# Reading a minibinder's interface with PCu(A)C

An arginine stands in a loop at one side of this site, a positive charge next to strands rich in methionine. The target is the copper chaperone PCu(A)C from an Acidimicrobiia bacterium, and the binder has 63 residues.

Target sequence: MKRYLLLTIAIVAAACSGGDALSLEDPWARPSPTGATTAAFFMTIDNPTDTDETLVSAATDACRVTELHLSAMVDGVMSMQRQENGIPVPASETVTLAPGGLHIMCIDRIADFAEGEELDITLEFVDANGDSHTEELTAVVEDR

Starting binder: SDDYTIEAEYDEEKDTARVKVTGKKLRAGFFMIEDDDGDKIYFELDQKKDDDDEDGEVDVAIR

Computed backbone of the complex, before any changes:
Amino acid sequence: MKRYLLLTIAIVAAACSGGDALSLEDPWARPSPTGATTAAFFMTIDNPTDTDETLVSAATDACRVTELHLSAMVDGVMSMQRQENGIPVPASETVTLAPGGLHIMCIDRIADFAEGEELDITLEFVDANGDSHTEELTAVVEDR
Amino acid sequence: SDDYTIEAEYDEEKDTARVKVTGKKLRAGFFMIEDDDGDKIYFELDQKKDDDDEDGEVDVAIR
Repeated sequence: MKRYLLLTIAIVAAACSGGDALSLEDPWARPSPTGATTAAFFMTIDNPTDTDETLVSAATDACRVTELHLSAMVDGVMSMQRQENGIPVPASETVTLAPGGLHIMCIDRIADFAEGEELDITLEFVDANGDSHTEELTAVVEDR
Repeated sequence: SDDYTIEAEYDEEKDTARVKVTGKKLRAGFFMIEDDDGDKIYFELDQKKDDDDEDGEVDVAIR
């Protein structure tokens, strides 16, 4: 007589999937020749969130100074335009930093930027709420 | 070696410079010149890779 009650505890694991954070993909740098004082970093920044982000700065021991720049060609004239207000990465958008476009400029390079070298870089983002956060990545130097 | 040279021909009417970078390994990359006032002007040379015995040339805004 007497049944016993099986208490089934349903544990619902709420998993927030990868759509909740910036994705920094394929970070790389082009090799620098001996004697050149400049270099650049490139990557793809994917913002799958509903919140606008802005890349506001970068830092690395590989460079004395870093700046955010756009290479622009207008009527056959090149100009390199500093992005003083950062690089927007709007909600649900992907922004590509690539040769001929947006990039992280390395001024007075410290590292050799030799092919195969791995260089650590820290990026600072500010979201639409004014909250800042940093992302760390390792760029590989490749002759692409 | 990996040496390169930069030559610039200034066009004051257009506020541009024609910049030529010579060096076989320097077909693409990021470079700097200084004007007479000591201001640094950065530019990118992003040439096609099929013709690798040429110098790189670009017109650069001076400003």

All structures here are computed, and each effect on binding comes from calculation rather than experiment. Every candidate is made from the current lead, the best design so far, and compared with it. Mutations are always in the binder.

## The arginine loop and the central strands

Binder A28 rests against that arginine, the target's R30. For the A28I variant, the interface is predicted to bind about as well. Isoleucine touches the same residue, so its extra bulk seems to add little, despite small contact gains elsewhere. The starting design remains the current lead.

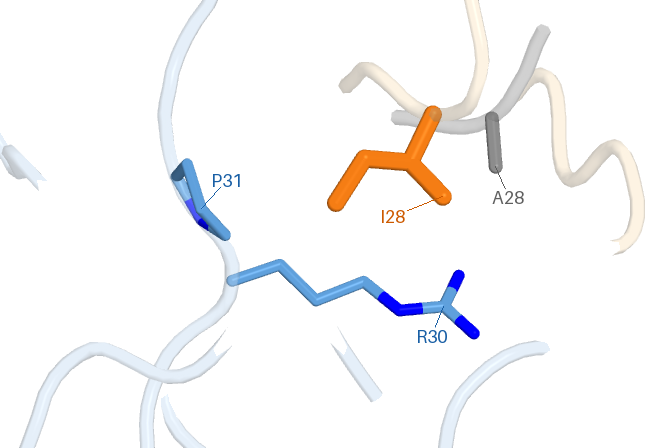
A28I beside target R30 and P31, with the old side chain gray, the new one orange and target residues blue. Each close-up shows one of several predicted models, with close polar atoms joined by dashes; only those that persist from model to model count as bonds in the text.

F31W enlarges a ring in the binder's third strand that only grazes target T38. The mutation impairs predicted binding and is dropped. Tryptophan reaches target P33, so the contacts do not explain the setback.

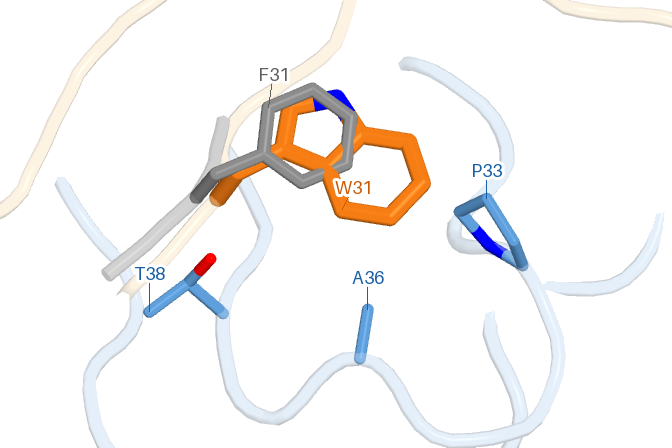
F31W with target P33, A36 and T38.

The next candidate combines F30L, Y42K, F43Y and D59N. Binder F30 sits among target A40, F42, M80, H103 and M105, and binder Y42 lies against target T38, M105 and I107. F43 brushes the target's M78 and M80, while D59 touches its V77 and pairs backbones with its M78. Given these mutations, the model expects greatly diminished binding and cannot place the binder reliably. Removing aromatic rings from a hydrophobic surface is a plausible cause, though no mutation is isolated.

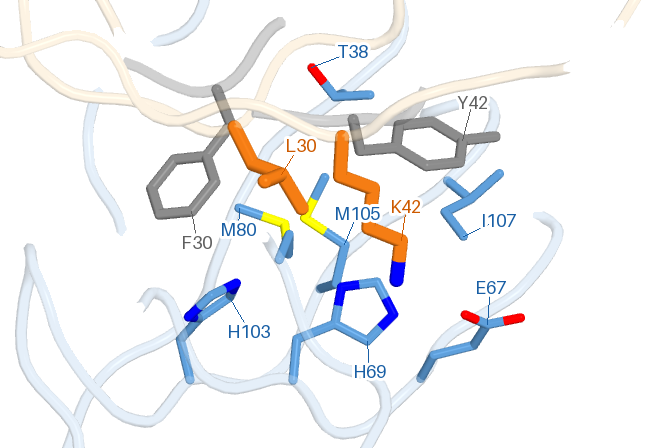
F30L and Y42K laid onto the earlier pose, near target T38, M80, H103, M105 and I107.

Y4F, E44R, D46E and A61D also arrive together. Binder Y4 covers target P33, G35 and A36, and E44 hydrogen-bonds to target S71 and the G100 backbone. D46 forms a salt bridge with target R30, and A61 pairs with the target's M78 backbone. The set renders the binder far less sticky in the prediction, with no dependable pose. Reversing the charge at 44 or adding one at 61 could be responsible. Neither combination is kept.

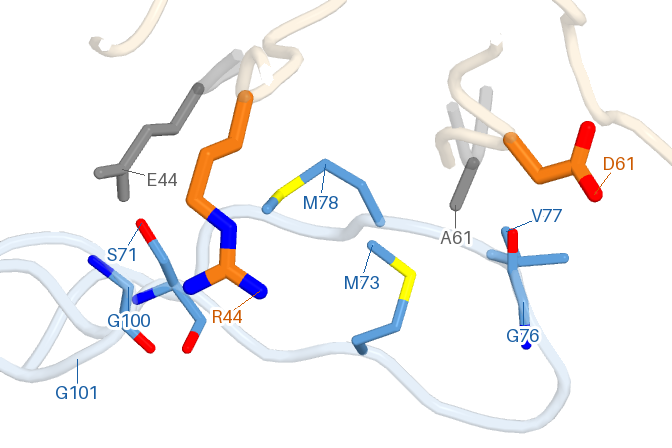
E44R and A61D laid onto the earlier pose, near target S71, V77, M78 and G100.

Binder G29, in a loop, hardly reaches target R30. If G29N is introduced, binding is predicted to improve. Asparagine meets target P33, and binder D3 gains backbone and side-chain hydrogen bonds with target T34. Replacing a flexible glycine may help settle these neighboring loops against each other. This candidate becomes the current lead.

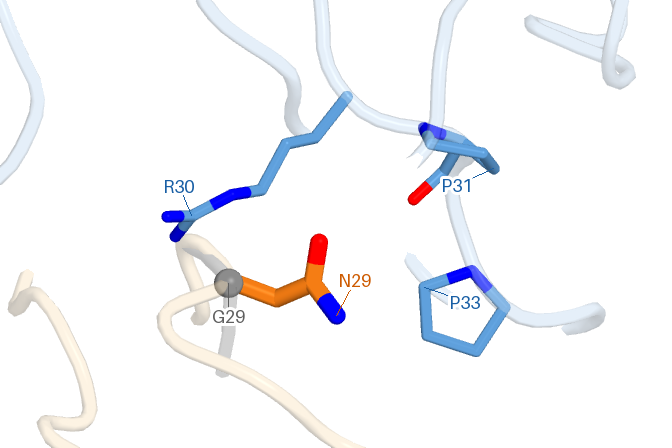
G29N with target R30, P31 and P33.

## The surface around target M105

Y42V shortens the binder side chain spanning target T38, M105 and I107. For this variant, the modelled interface binds worse. Valine keeps only M105, and binder E44 slips off target P99. A small hydrophobic residue apparently cannot cover what the ring does, and tyrosine stays.

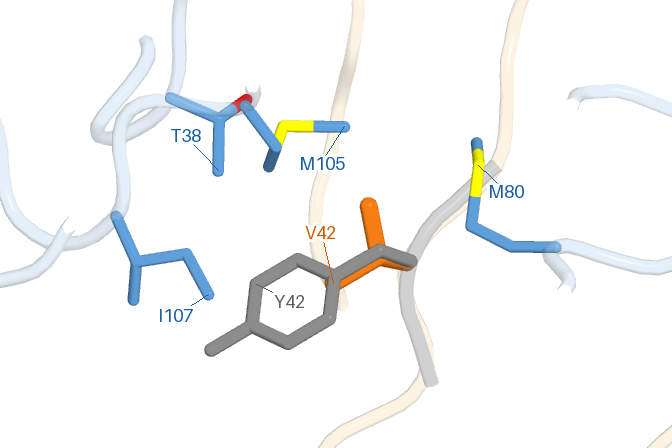
Y42V with target T38, M80, M105 and I107.

M32I, Y42K and E44Q alter a binder methionine that skims target T37, that same tyrosine, and the glutamate bonded to target S71 and G100. Together they severely impair predicted binding, and no reliable pose emerges. Losing the ring probably contributes, given Y42V, but the other mutations may too. The current lead stands.

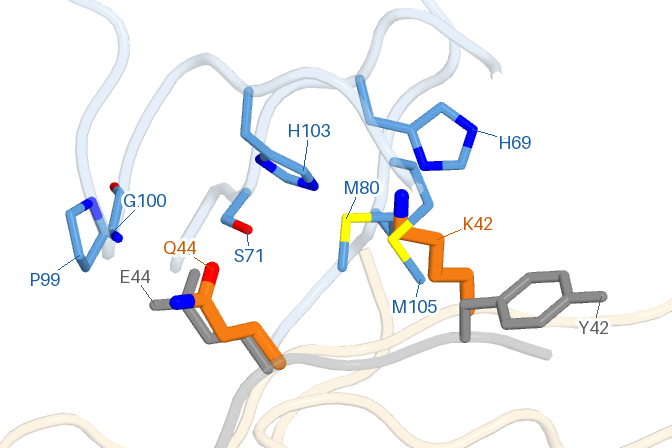
E44Q and Y42K laid onto the earlier pose, near target S71, G100, H103 and M105.

## The target loop from R30 to A36 and its neighbors

D3S, R27S, A28L and A61L come as a set. Binder D3 hydrogen-bonds to target T34. R27 lies near the like charge of target R30, but forms a salt bridge with target D143 and bonds to the R144 backbone. The binder's A28 and A61 make backbone hydrogen bonds to target R30 and M78, respectively.

Given this set, the model expects diminished binding. The leucines touch target R30 and S79, and the M78 pairing survives, but both serines make only faint contact. Lost polar bonds likely outweigh the added packing, and the set is discarded.

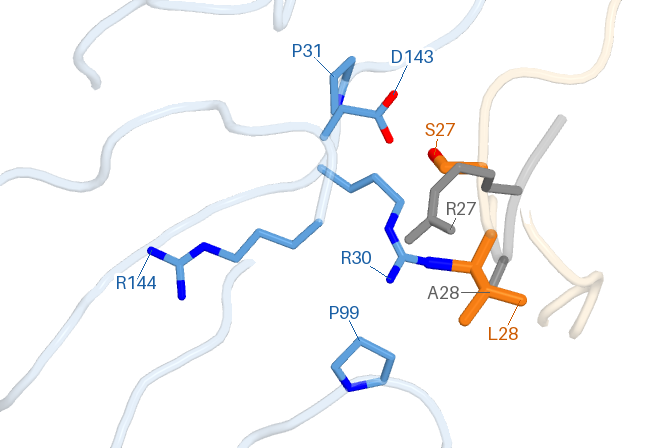
R27S and A28L with target R30, P31, D143 and R144.

D3N, Y4K and T16P change the binder's link to target T34, its ring over target P33, G35 and A36, and a strand residue touching target V77. They make the binder much less sticky in the model and are not kept. Proline still meets V77, but N3 loses steady contact, K4 scarcely reaches the loop, and binder F31 leaves target P33. Release of this target loop is the likely cost.

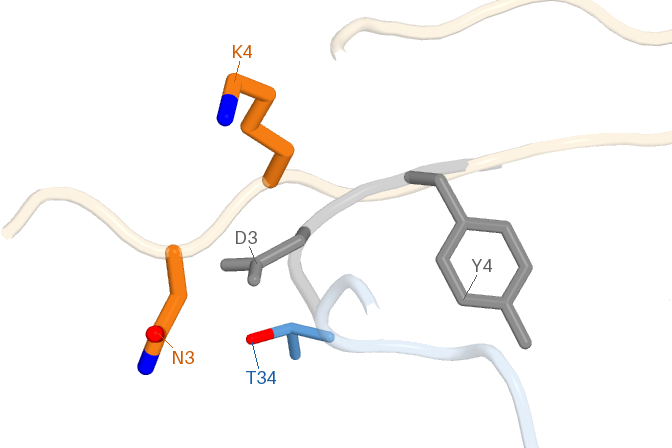
Y4K and D3N near target T34, with the old binder laid onto the new pose.

## The hollow by target F42 and the surrounding loops

F30Y adds a hydroxyl to the binder ring nestled among target A40, F42, M80, H103 and M105. If it is introduced, binding is expected to stay about the same. Tyrosine retains those contacts and the backbone hydrogen bond to target T38, although binder E44 loses target P99. The shared ring seems to be what counts, and the current lead keeps phenylalanine.

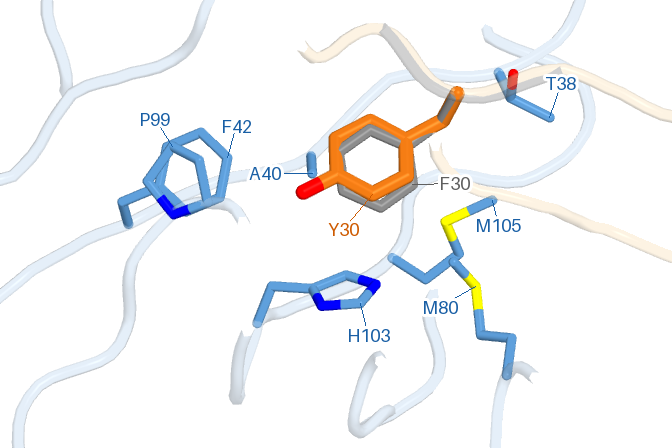
F30Y with target T38, A40, F42, M80, H103 and M105.

D3L, R27E, E44F and K49R replace binder residues that bond to target T34, D143, S71 and the D143 backbone, respectively. For this variant, the interface is predicted to bind far worse, and its pose is uncertain. Leucine and phenylalanine cannot make side-chain hydrogen bonds, and E27 could repel target D143. Any of these might matter, and none is kept.

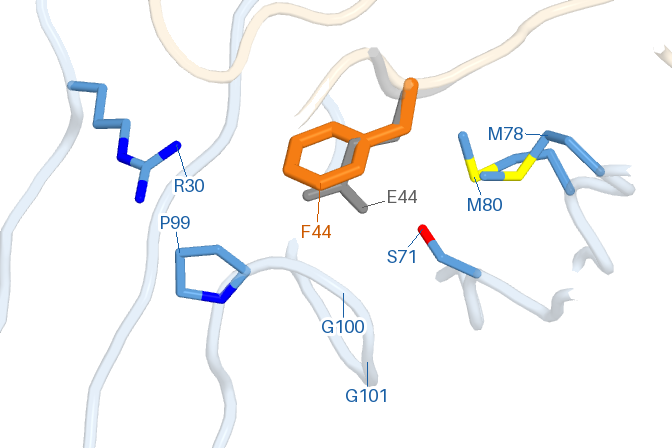
E44F with target S71, P99, G100 and G101.

A28R lengthens the binder residue whose backbone bonds to target R30. It leaves predicted binding essentially unmoved. Arginine keeps that bond, lies along R30 and bonds to the target's R144 backbone, but the nearby like charges may cancel the gain. The current lead is unchanged.

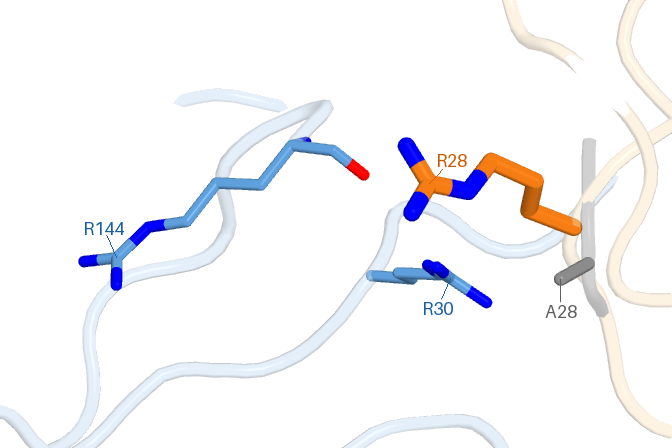
A28R with target R30 and R144.

Near the binder's N-terminus, D2 touches target G35. Given D2K, the model expects roughly unaltered binding. Lysine only brushes target T34 and G35, suggesting that charge matters little here. This candidate is set aside.

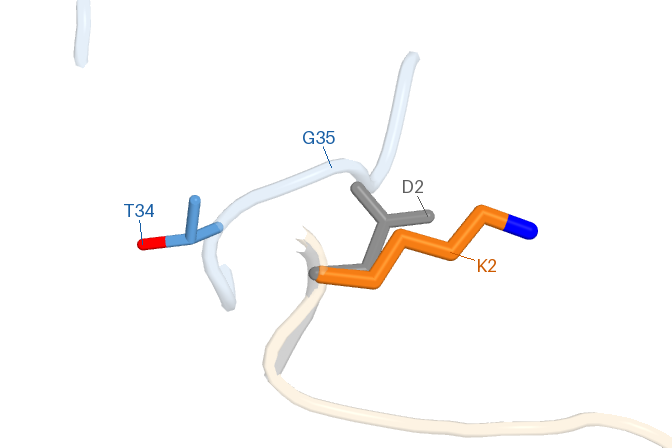
D2K with target T34 and G35.

D3N, R27K and F30M alter the binder's partners for target T34, for D143 and R144, and for the hollow. They render the binder less sticky in the prediction. K27 keeps the salt bridge but not the R144 bond, M30 misses target M80, and N3 scarcely meets T34. Binder Y4 also loses its bond to target A36. These losses may add up, and the current lead holds.

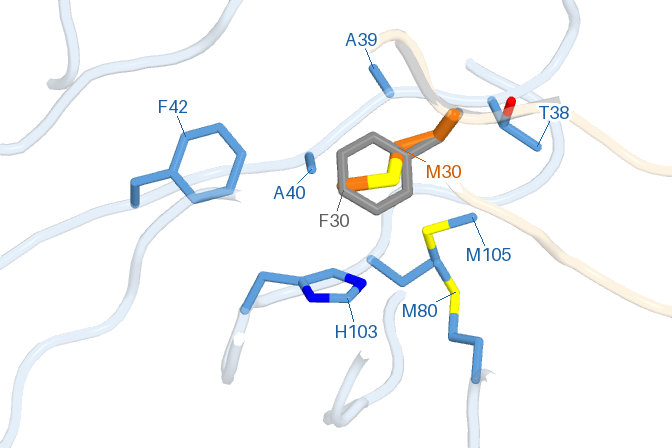
F30M with target T38, A40, F42, M80, H103 and M105.

Another candidate combines D2K, R27Y, A28R and D59T. In the current lead, D2 touches target G35, R27 engages target D143 and R144, A28 bonds to target R30, and D59 pairs with target M78. If all are introduced, predicted binding improves greatly, and this becomes the current lead.

K2 touches target G35, the Y27 backbone bonds to target R30, and R28 reaches target R30, P99 and R144. T59 has no steady contact, while binder R63 now pairs with target M78. Since D2K and A28R each do little alone, the gain probably involves R27Y, D59T or the combination. Removing the charge at 27 may make R28 easier to accommodate.

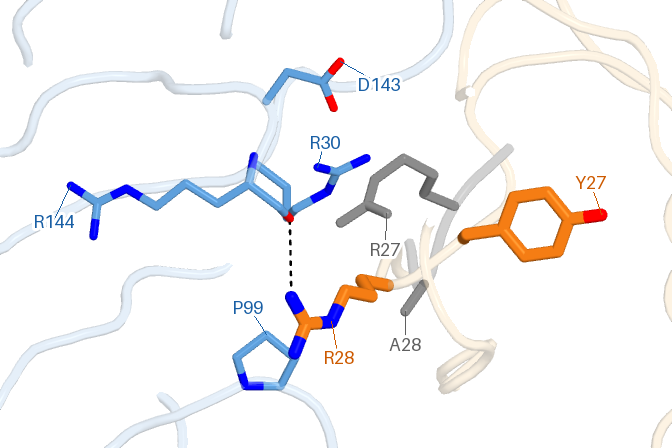
A28R and R27Y with target R30, P99, D143 and R144.

R28E reverses the charge of the binder residue now touching target R30 and P99 and bonded to the R144 backbone. For this variant, the modelled interface binds worse, so arginine stays. Glutamate forms a salt bridge with R30, but the R144 bond goes, and binder K2 and D3 lose contacts along target P33 to G35. The new charge pair may come at the expense of fit farther along the loop.

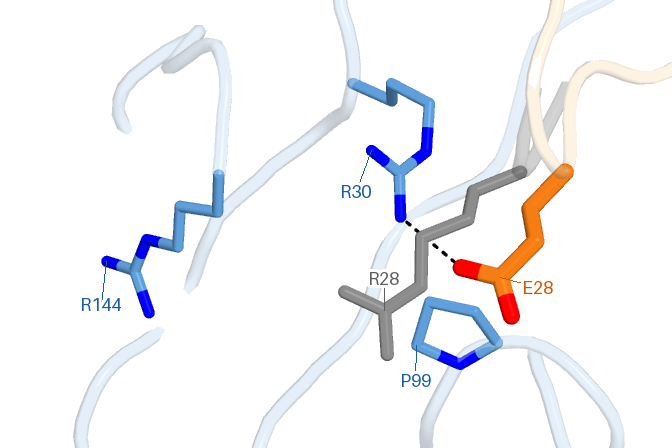
R28E with target R30, P99 and R144.

Binder K25 leans on target P33. K25N sharply impairs predicted binding and is dropped. Asparagine hardly reaches the proline, binder D3 loses it too, and K2 leaves target G35. Lysine's long hydrocarbon stem plausibly supports this corner, though the contacts only partly explain so large an effect.

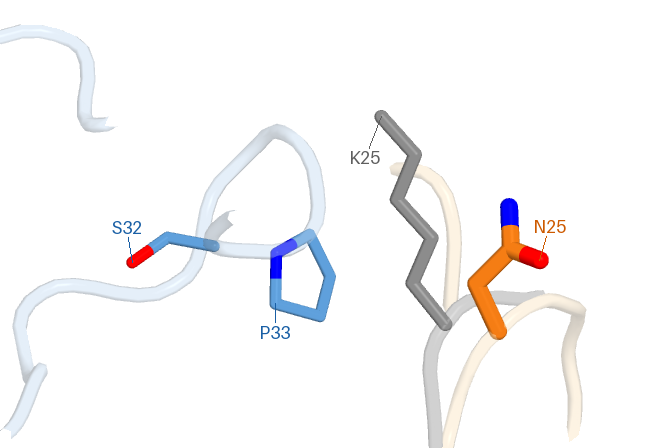
K25N with target S32 and P33.

## The strand edge at target M78

E12D, D55T and V58L change binder residues with no steady target contact in the current lead. Given these mutations, the model expects improved binding, and all are carried forward. D12 and T55 still make no lasting contact, but L58 reaches target M78. Contacts also shift around target R30, and binder E44 settles against target S71. Leucine's longer reach is a reasonable explanation, although it is not tested alone.

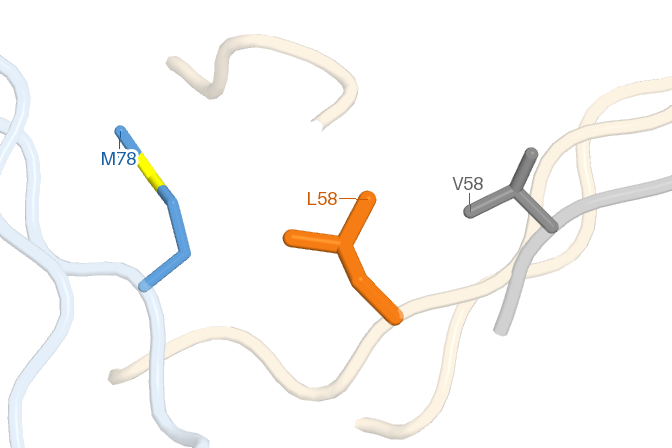
V58L beside target M78, with the old binder laid onto the new pose.

## What the target asks of a binder

That candidate is the best overall, with a confidently modelled interface and far better predicted binding than the start. It carries D2K, E12D, R27Y, A28R, G29N, D55T, V58L and D59T.

Final binder: SKDYTIEAEYDDEKDTARVKVTGKKLYRNFFMIEDDDGDKIYFELDQKKDDDDETGELTVAIR

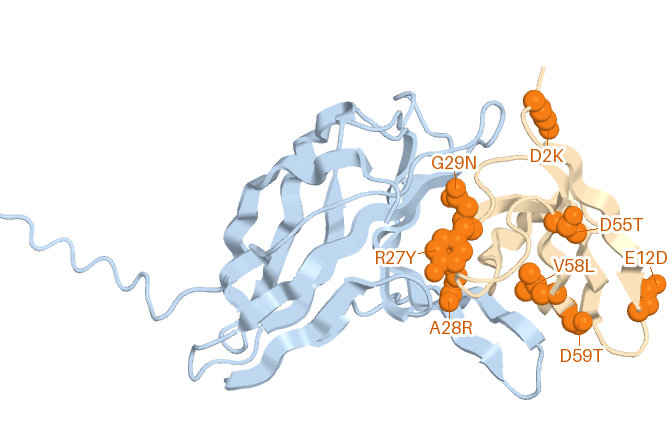
The final complex, with the target pale blue, the binder pale orange and side chains that differ from the start as orange spheres.

The predictions favor aromatic rings at the binder's center: phenylalanine or tyrosine at 30 in the hollow by target F42, and tyrosine at 42 across target M105 and I107. Along target R30 to A36, they favor the binder's N29 and long K25, with D3 and Y4 supplying hydrogen bonds. Binder Y27 with R28 suits the region around target R30, and L58 suits target M78, beside the backbone pairing of binder T59 and A61. Hydrogen-bonding E44 also appears worth keeping. The evidence for positions 3, 4, 27, 44 and 58 comes only from combined mutations.

The predictions disfavor shortening the binder's K25 or Y42, enlarging F31 to tryptophan, and stripping several polar contacts at once. They also disfavor glutamate at 28, even though it pairs with the target's arginine.